The target is a CUT domain-containing protein from Lophotrochozoa.

Target sequence: QQHLEAHLNISTEELVKRVREFLGRFSISQRLFGEKVLGLSQGSVSDLLARPKPWCVLTQKGREPFARMKMFLEDQDG

Starting nanobody (VHH), numbered sequentially along the chain: EVQLVESGGGVVQPGGSLRLSCAASGFPFSRYVLYWYRQAAGIERELIAAISIDGLTLYVDSVKGRFTISRDNSENTMYLQMNSLRAEDTGLYYCARPLRRGFVLIPFIPEYSWGQGTLVTVSS

Co-folded model of the target and the binder:
């Protein structure tokens, strides 16, 4: 059922690390990033960035913020 | 001269299926996240699906389980398979590519290159 996505090596810890680096570099608050990119409240985005669960244990719904982070980072890469 | 050309739209009955294509040229297709948007009459364009550089997909809730986005980097083409179509799916469907002009930081508003759109009409 999930075999097509099984070949994707997605590290939620690496995604969060890159997002934290981006936010720090450009002085962007977690609240603004959560609201504009993830569709999440400040409390939800703070928890997500502090304690990301591994991709393999996340539900489909739980994966959505990380997919948004991944696409956000890819959109910035020129 | 970025070009995005949508095709595959048409008239179908509720419950029917269509497959849309977005043929792209003028940019390194495999290096971009790609998007499908749709626009019903009198409404702003809405995001419906996205596909990452390596094939990870996202969908809005209204199309989950019915629509499938995919890409073929060897053909520079993105697809949208639409099943179980409903009257509310009627609209003009666009593919989109990010502009990457560095404006993302200031407004947090995505800017895209767009195709001309392909019309999907679901009528009983």
């Amino acid at each position: 059922q999930q075999h097509l996505e099984a070949h994707l090596n997605i590290s939620t810890e690496e995604l969060v690390k890159r997002v934290r680096e981006f936010l720090g570099r450009f002085s962007i608050s977690q609240r603004l990033f959560g609201e504009k990119v993830l569709g999440l409240s400040q409390g939800s985005v703070s928890d997500l960035l502090a304690r990301p669960k591994p991709w393999c244990v996340l539900t489909q719904k739980g994966r959505e913020p990380f997919a948004r982070m991944k696409m956000f980072l890819e959109d910035q890469d020129g | 001269e970025v070009q995005l050309v949508e095709s595959g739209g048409g008239v179908v009955q509720p419950g029917g299926s269509l497959r849309l294509s977005c043929a792209a040229s003028g940019f390194p297709f495999s290096r971009y996240v790609l998007y499908w948007y749709r626009q019903a009459a009198g409404i702003e364009r809405e995001l419906i699906a996205a596909i990452s550089i390596d094939g990870l997909t996202l969908y809005v809730d209204s199309v989950k389980g019915r629509f499938t986005i995919s890409r073929d980097n060897s053909e520079n083409t993105m697809y949208l398979q639409m099943n179980s179509l409903r009257a509310e799916d009627t609209g003009l469907y666009y593919c989109a590519r990010p502009l990457r002009r560095g404006f993302v930081l200031i407004p947090f508003i995505p800017e895209y290159s767009w195709g001309q759109g392909t019309l999907v009409t679901v009528s009983s």

All structures and binding outcomes here are predictions drawn from a modelled interface, not measurements.

## Round 1: P98->V

The substitution P98->V changes a proline in the binder's CDR3 that rests against target D75. Predicted affinity increases greatly, and V98 is carried forward.

Valine also rests against D75, but contacts shift elsewhere. Binder D61 gains a salt bridge with target K61, binder G102 forms a backbone hydrogen bond with target Q76, and binder R100 releases target E74 and D77. Removing proline's backbone constraint may let the loop settle more favorably.

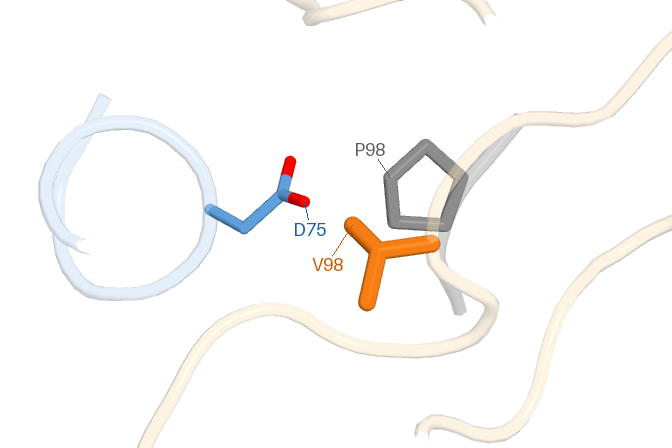
P98->V is shown beside target D75, with the old side chain gray, the new one orange and the target residue blue. These views use one predicted model apiece and draw its polar contacts as dashes; the text goes by what most predictions agree on, which may be fewer bonds.

## Round 2: F108->L

In the best design so far, CDR3 residue F108 lies against target L32, K36, V37 and F72. With F108->L, the binder comes out ahead in the prediction, and L108 is kept alongside V98.

Leucine retains those partners and also reaches target F33 and I28, the latter a contact that phenylalanine makes in the starting design. A smaller, branched side chain probably fits this largely hydrophobic patch better than a flat ring.

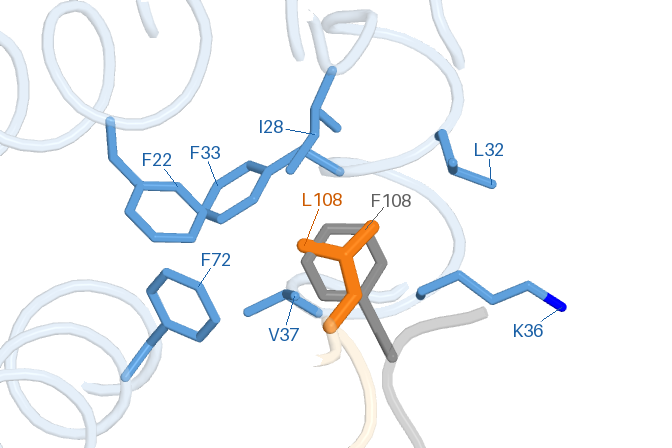
F108->L is shown among target F22, I28, L32, F33, K36, V37 and F72.

## Round 3: I53->L

I53->L alters a CDR2 residue that touches target E74 and hydrogen bonds to it through the binder backbone. Predicted affinity is about the same, so I53 stays.

Leucine preserves both interactions, with some reshuffling of other contacts around target D75. The position plausibly tolerates either isomer because its hydrogen bond does not use the side chain.

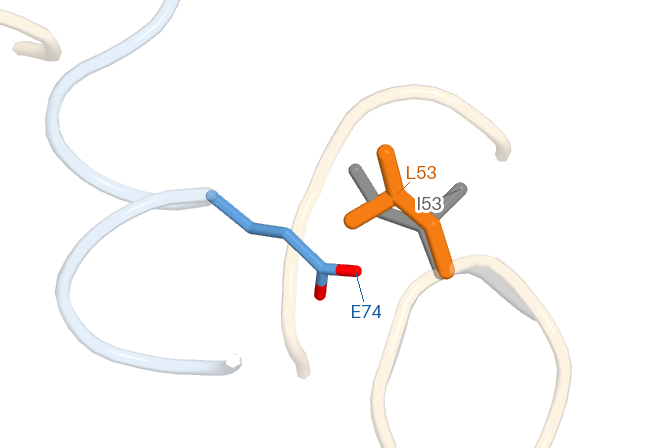
I53->L is shown next to target E74.

## Round 4: A50->R

The small CDR2 residue A50 sits against target M71, and A50->R puts a long, charged side chain in its place. The variant is far less likely to bind, by the model, and is set aside.

No reliable bound arrangement emerges, so new contacts cannot be assigned. Arginine probably lacks room where a methyl group meets the methionine, and its charge would be costly to bury.

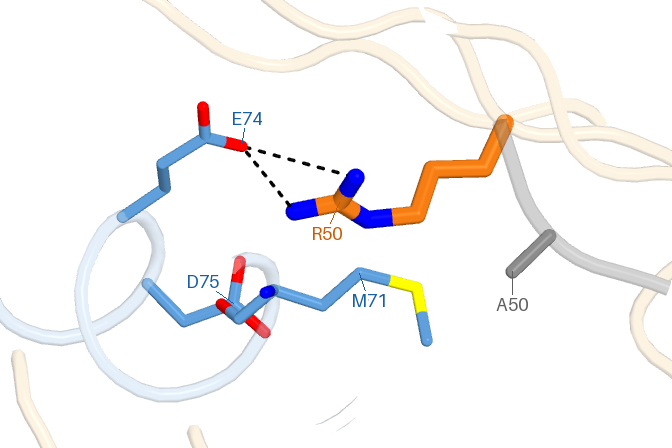
A50->R is shown with target M71, E74 and D75.

## Round 5: I106->N

I106->N makes a CDR3 residue that touches target Q76 polar. The variant comes out level with the best design so far and is not adopted.

Asparagine holds no lasting contact with the target, while neighboring binder P107 now meets target F22 and F26. The gain and the loss may offset each other.

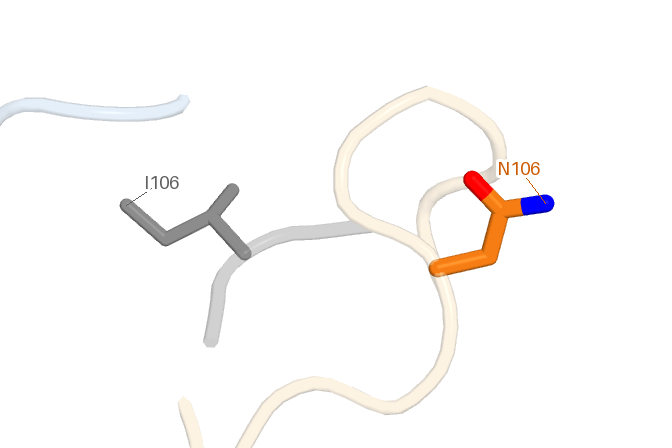
I106->N is shown with the old binder laid onto the new pose and no target residue close enough to draw.

## Round 6: T57->R

In CDR2, T57 hydrogen bonds to target E5 through both its backbone and its side chain. T57->R leaves predicted affinity essentially unchanged, and threonine is retained.

Arginine only grazes target Q1, E5 and M71, forming no steady salt bridge despite the nearby glutamate. The original hydrogen bonds appear to contribute little net stability.

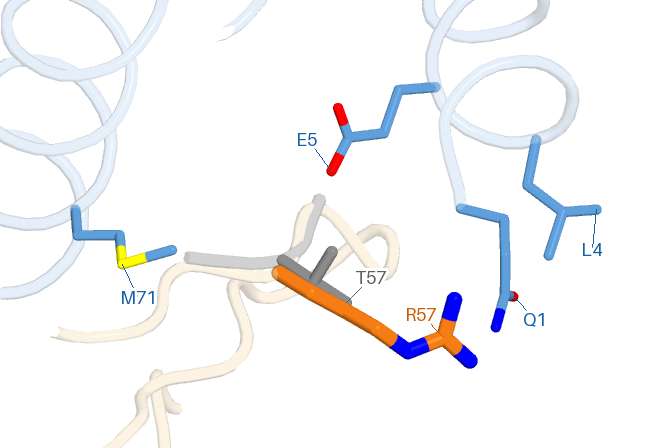
T57->R is shown near target Q1, L4, E5 and M71.

## Round 7: R100->S

R100->S shortens a CDR3 residue that, in the best design so far, only brushes target D75. By the model, the variant is about as likely to bind, and R100 stays.

Serine has no persistent partner on the target. Since removing both length and charge matters so little, this side chain seems peripheral to the interface.

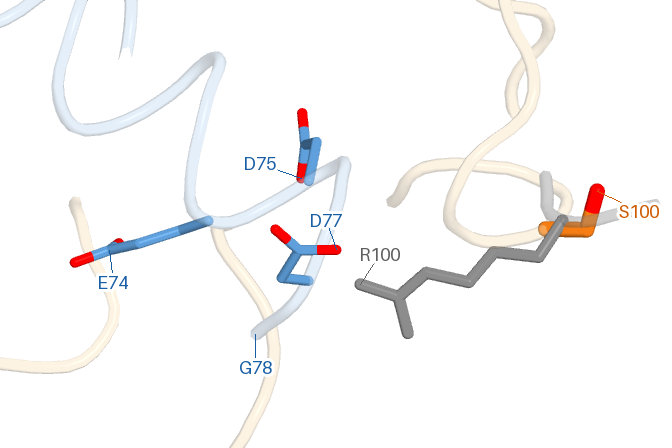
R100->S is shown with target E74, D75, D77 and G78.

## Round 8: T57->V

T57->V keeps the branched shape of the CDR2 threonine but removes the hydroxyl that bonds to target E5. The prediction hardly moves, and the substitution is not kept.

Valine loses the hydrogen bonds to E5 and makes only glancing contact with target M71. Together with the arginine result, this suggests the bonds are dispensable, perhaps because water can replace them.

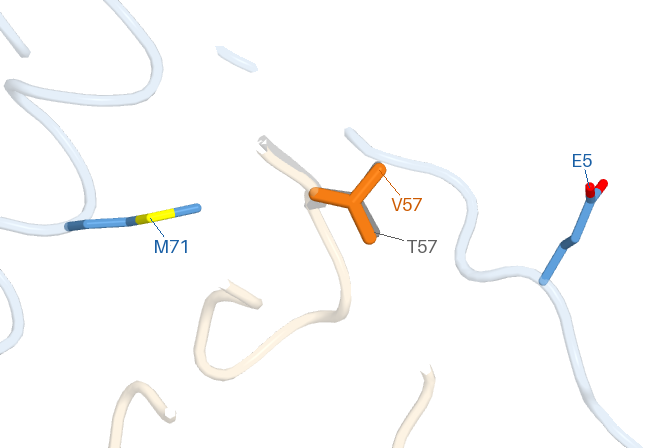
T57->V is shown beside target E5 and M71.

## Round 9: L105->M

Binder L105, in CDR3, has no stable contact with the target. After L105->M, predicted affinity remains much as it was, and leucine stays.

Methionine does not engage the target either, which probably accounts for the neutral result. A backbone hydrogen bond appears between binder G102 and target D75 without evident benefit.

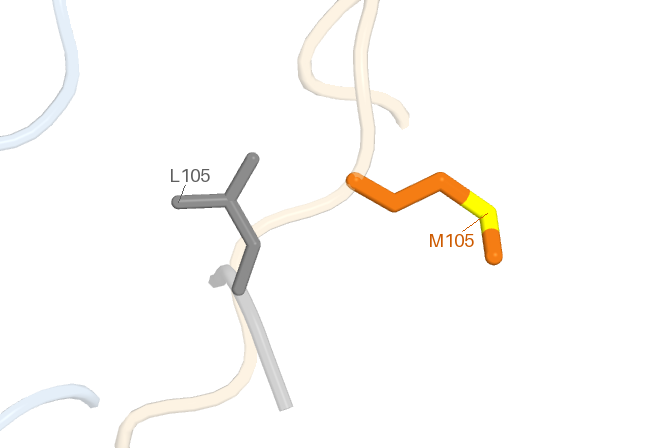
L105->M is shown with the old binder laid onto the new pose and no target residue near enough to draw.

## Round 10: D54->Y

D54->Y replaces a CDR2 aspartate that touches target L8 and forms a salt bridge with target K70, while lying near the like charge of target E74. Predicted affinity decreases, so D54 is retained.

Tyrosine only skims K70 and E74, and binder Y35 loses its packing against target D75. The salt bridge and the L8 contact are apparently worth more than any relief from charge repulsion.

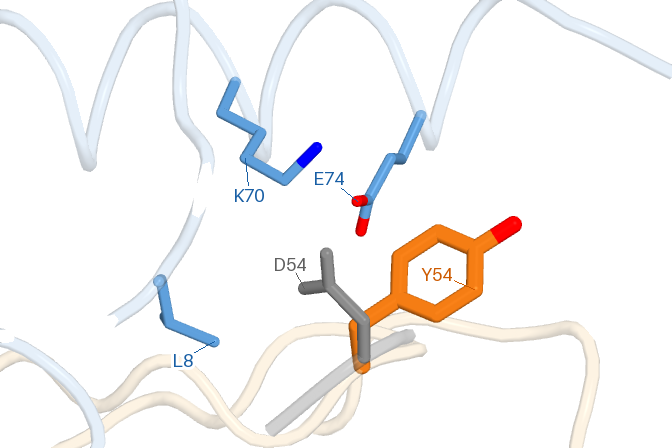
D54->Y is shown with target L8, K70 and E74.

## Round 11: Y35->L

Y35, in CDR1, both leans on target D75 and hydrogen bonds to it. The Y35->L variant comes out far behind in the prediction and is discarded.

The model cannot place this binder on the target with confidence. Leucine has neither the reach nor the hydroxyl of tyrosine, so loss of a polar anchor on D75 is a likely cause.

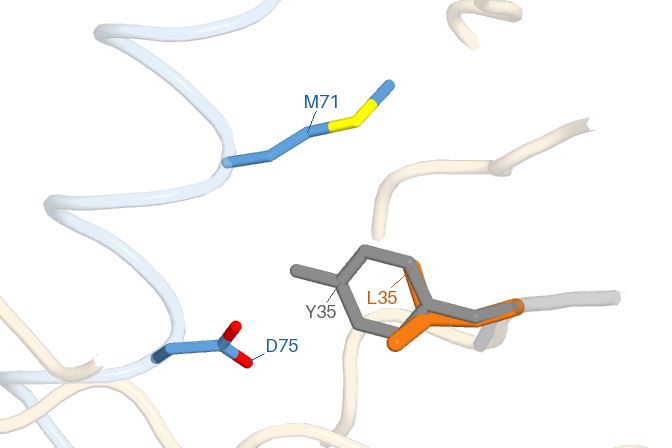
Y35->L is shown with target M71 and D75, the variant laid onto the earlier design's pose.

## Round 12: S52->E

S52->E lengthens and charges a CDR2 residue that sits against target M71. Predicted affinity decreases sharply, and serine stays.

No dependable complex is obtained. Glutamate may crowd M71 and bring negative charge too near target E74, although this substitution alone cannot separate size from charge.

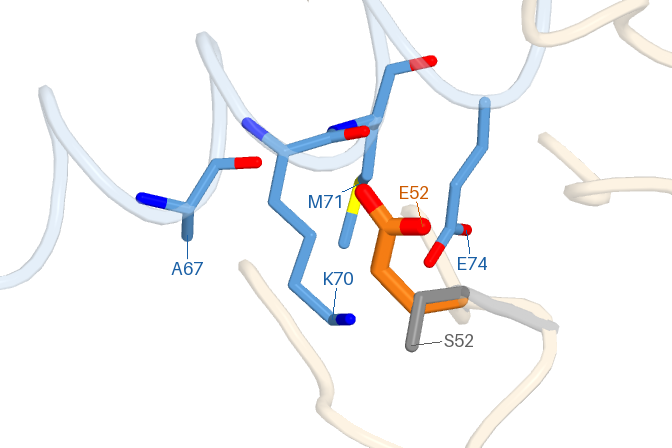
S52->E is shown with target A67, K70, M71 and E74, the variant laid onto the earlier design's pose.

## Round 13: L56->Q

The CDR2 residue L56 nestles among target E5, L8, I10, W55, A67 and K70. L56->Q makes the design less likely to bind, by the model, and is not carried forward.

Glutamine still meets I10, W55, A67 and K70 but loses E5 and L8, and binder Y35 no longer packs against target D75. A polar amide is probably a poor match for this mostly nonpolar pocket, even where it fits.

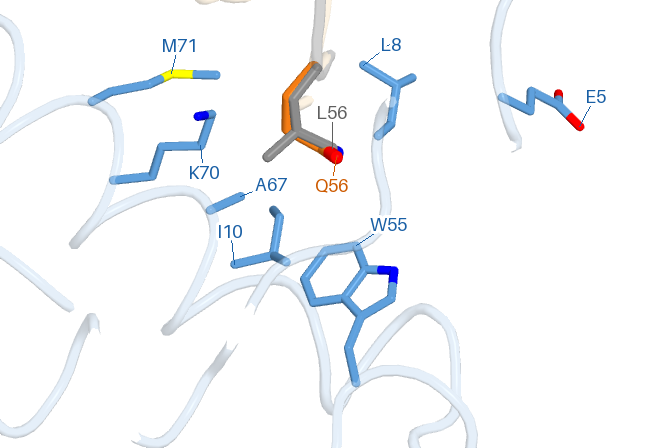
L56->Q is shown among target E5, L8, I10, W55, A67, K70 and M71.

## Round 14: S52->V

S52->V puts a modestly larger, uncharged side chain at the CDR2 position that touches target M71. The variant falls far behind in the prediction, and S52 is again retained.

Valine contacts target K70 as well as M71, but binder L56 loses target E5 and K70, and binder T57 loses its side-chain hydrogen bond to E5. The added bulk may unseat the neighboring part of CDR2. As glutamate also fares badly, the position seems to need serine's small size, its hydroxyl, or both.

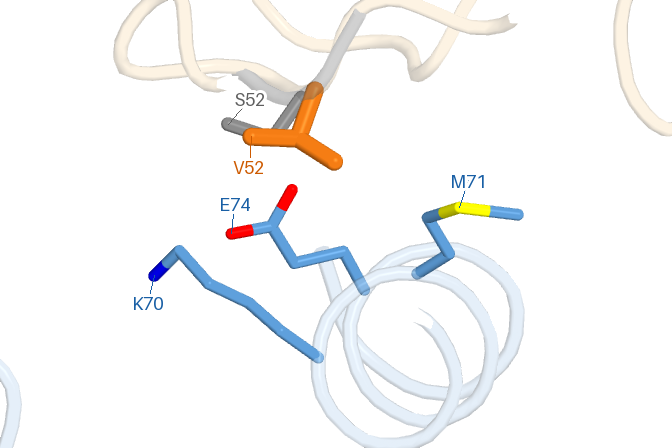
S52->V is shown beside target K70, M71 and E74.

## Round 15: V33->M

V33->M lengthens a CDR1 residue that fits against M71, E74 and D75 on a target helix. By the model, the variant is much less likely to bind, so valine stays.

The bound arrangement is too uncertain to yield contacts. Methionine is hydrophobic like valine, which points to its extra length or lack of branching as the likely difficulty.

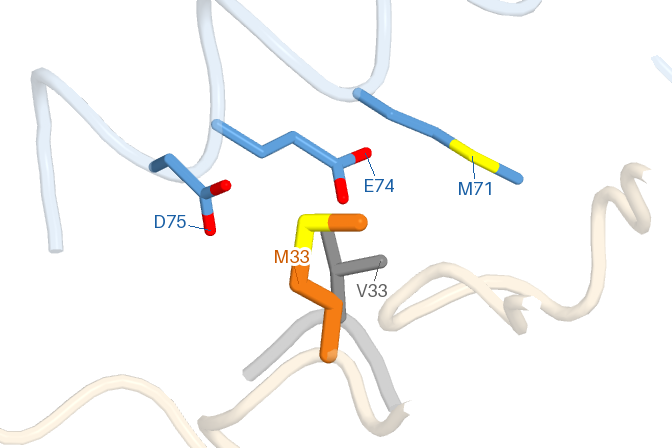
V33->M is shown with target M71, E74 and D75.

## Round 16: V33->F

V33->F places an aromatic ring at the same CDR1 position, where valine meets target M71, E74 and D75. Predicted affinity decreases steeply, and the substitution is rejected.

Again the model finds no convincing complex. With both a flexible chain and a rigid ring disfavored, the space against this helix probably admits only a compact residue.

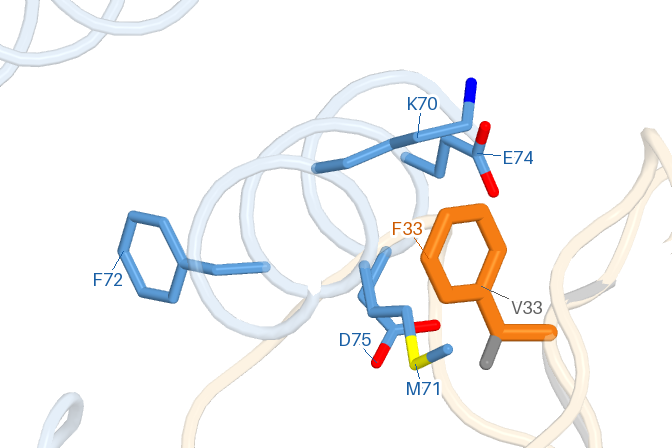
V33->F is shown with target K70, M71, F72, E74 and D75, the variant laid onto the earlier design's pose.

## The final design and what the target favors

The best design overall carries P98->V + F108->L. It comes out far ahead of the starting nanobody in the prediction, and its interface is modelled with confidence.

Final sequence: EVQLVESGGGVVQPGGSLRLSCAASGFPFSRYVLYWYRQAAGIERELIAAISIDGLTLYVDSVKGRFTISRDNSENTMYLQMNSLRAEDTGLYYCARVLRRGFVLIPLIPEYSWGQGTLVTVSS

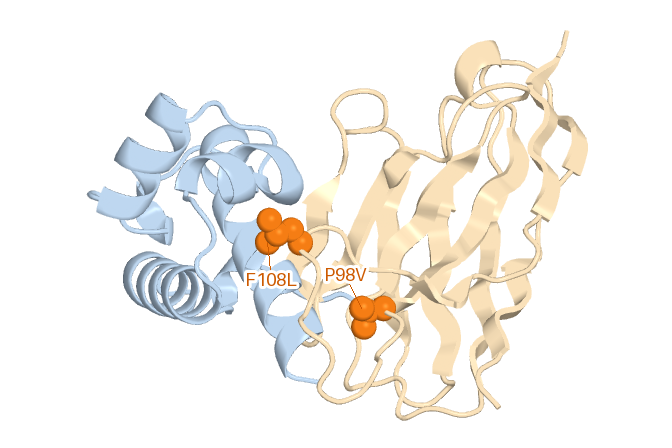
The whole final complex is shown with the target pale blue, the binder pale orange and the side chains changed by P98->V + F108->L as orange spheres.

The predictions favor a binder that presents compact side chains to the target helix bearing M71, E74 and D75. Binder V33, A50 and S52 all meet M71, and every larger replacement tried at these positions is strongly disfavored. Beside them, the model prefers specific polar partners: tyrosine at binder position 35 to hydrogen bond with target D75, and aspartate at 54 to pair with target K70.

Leucine is favored at both hydrophobic patches, over glutamine at binder position 56, facing target L8, I10 and W55, and over phenylalanine at 108, facing target I28, L32, F33, V37 and F72. Valine is much preferred to proline at binder position 98, possibly through its effect on the shape of CDR3. The substitutions tried at binder positions 53, 57, 100, 105 and 106 make little difference. Predicted affinity is best preserved by avoiding added bulk against target M71, a polar side chain in the pocket by W55, and the loss of the partners for D75 and K70.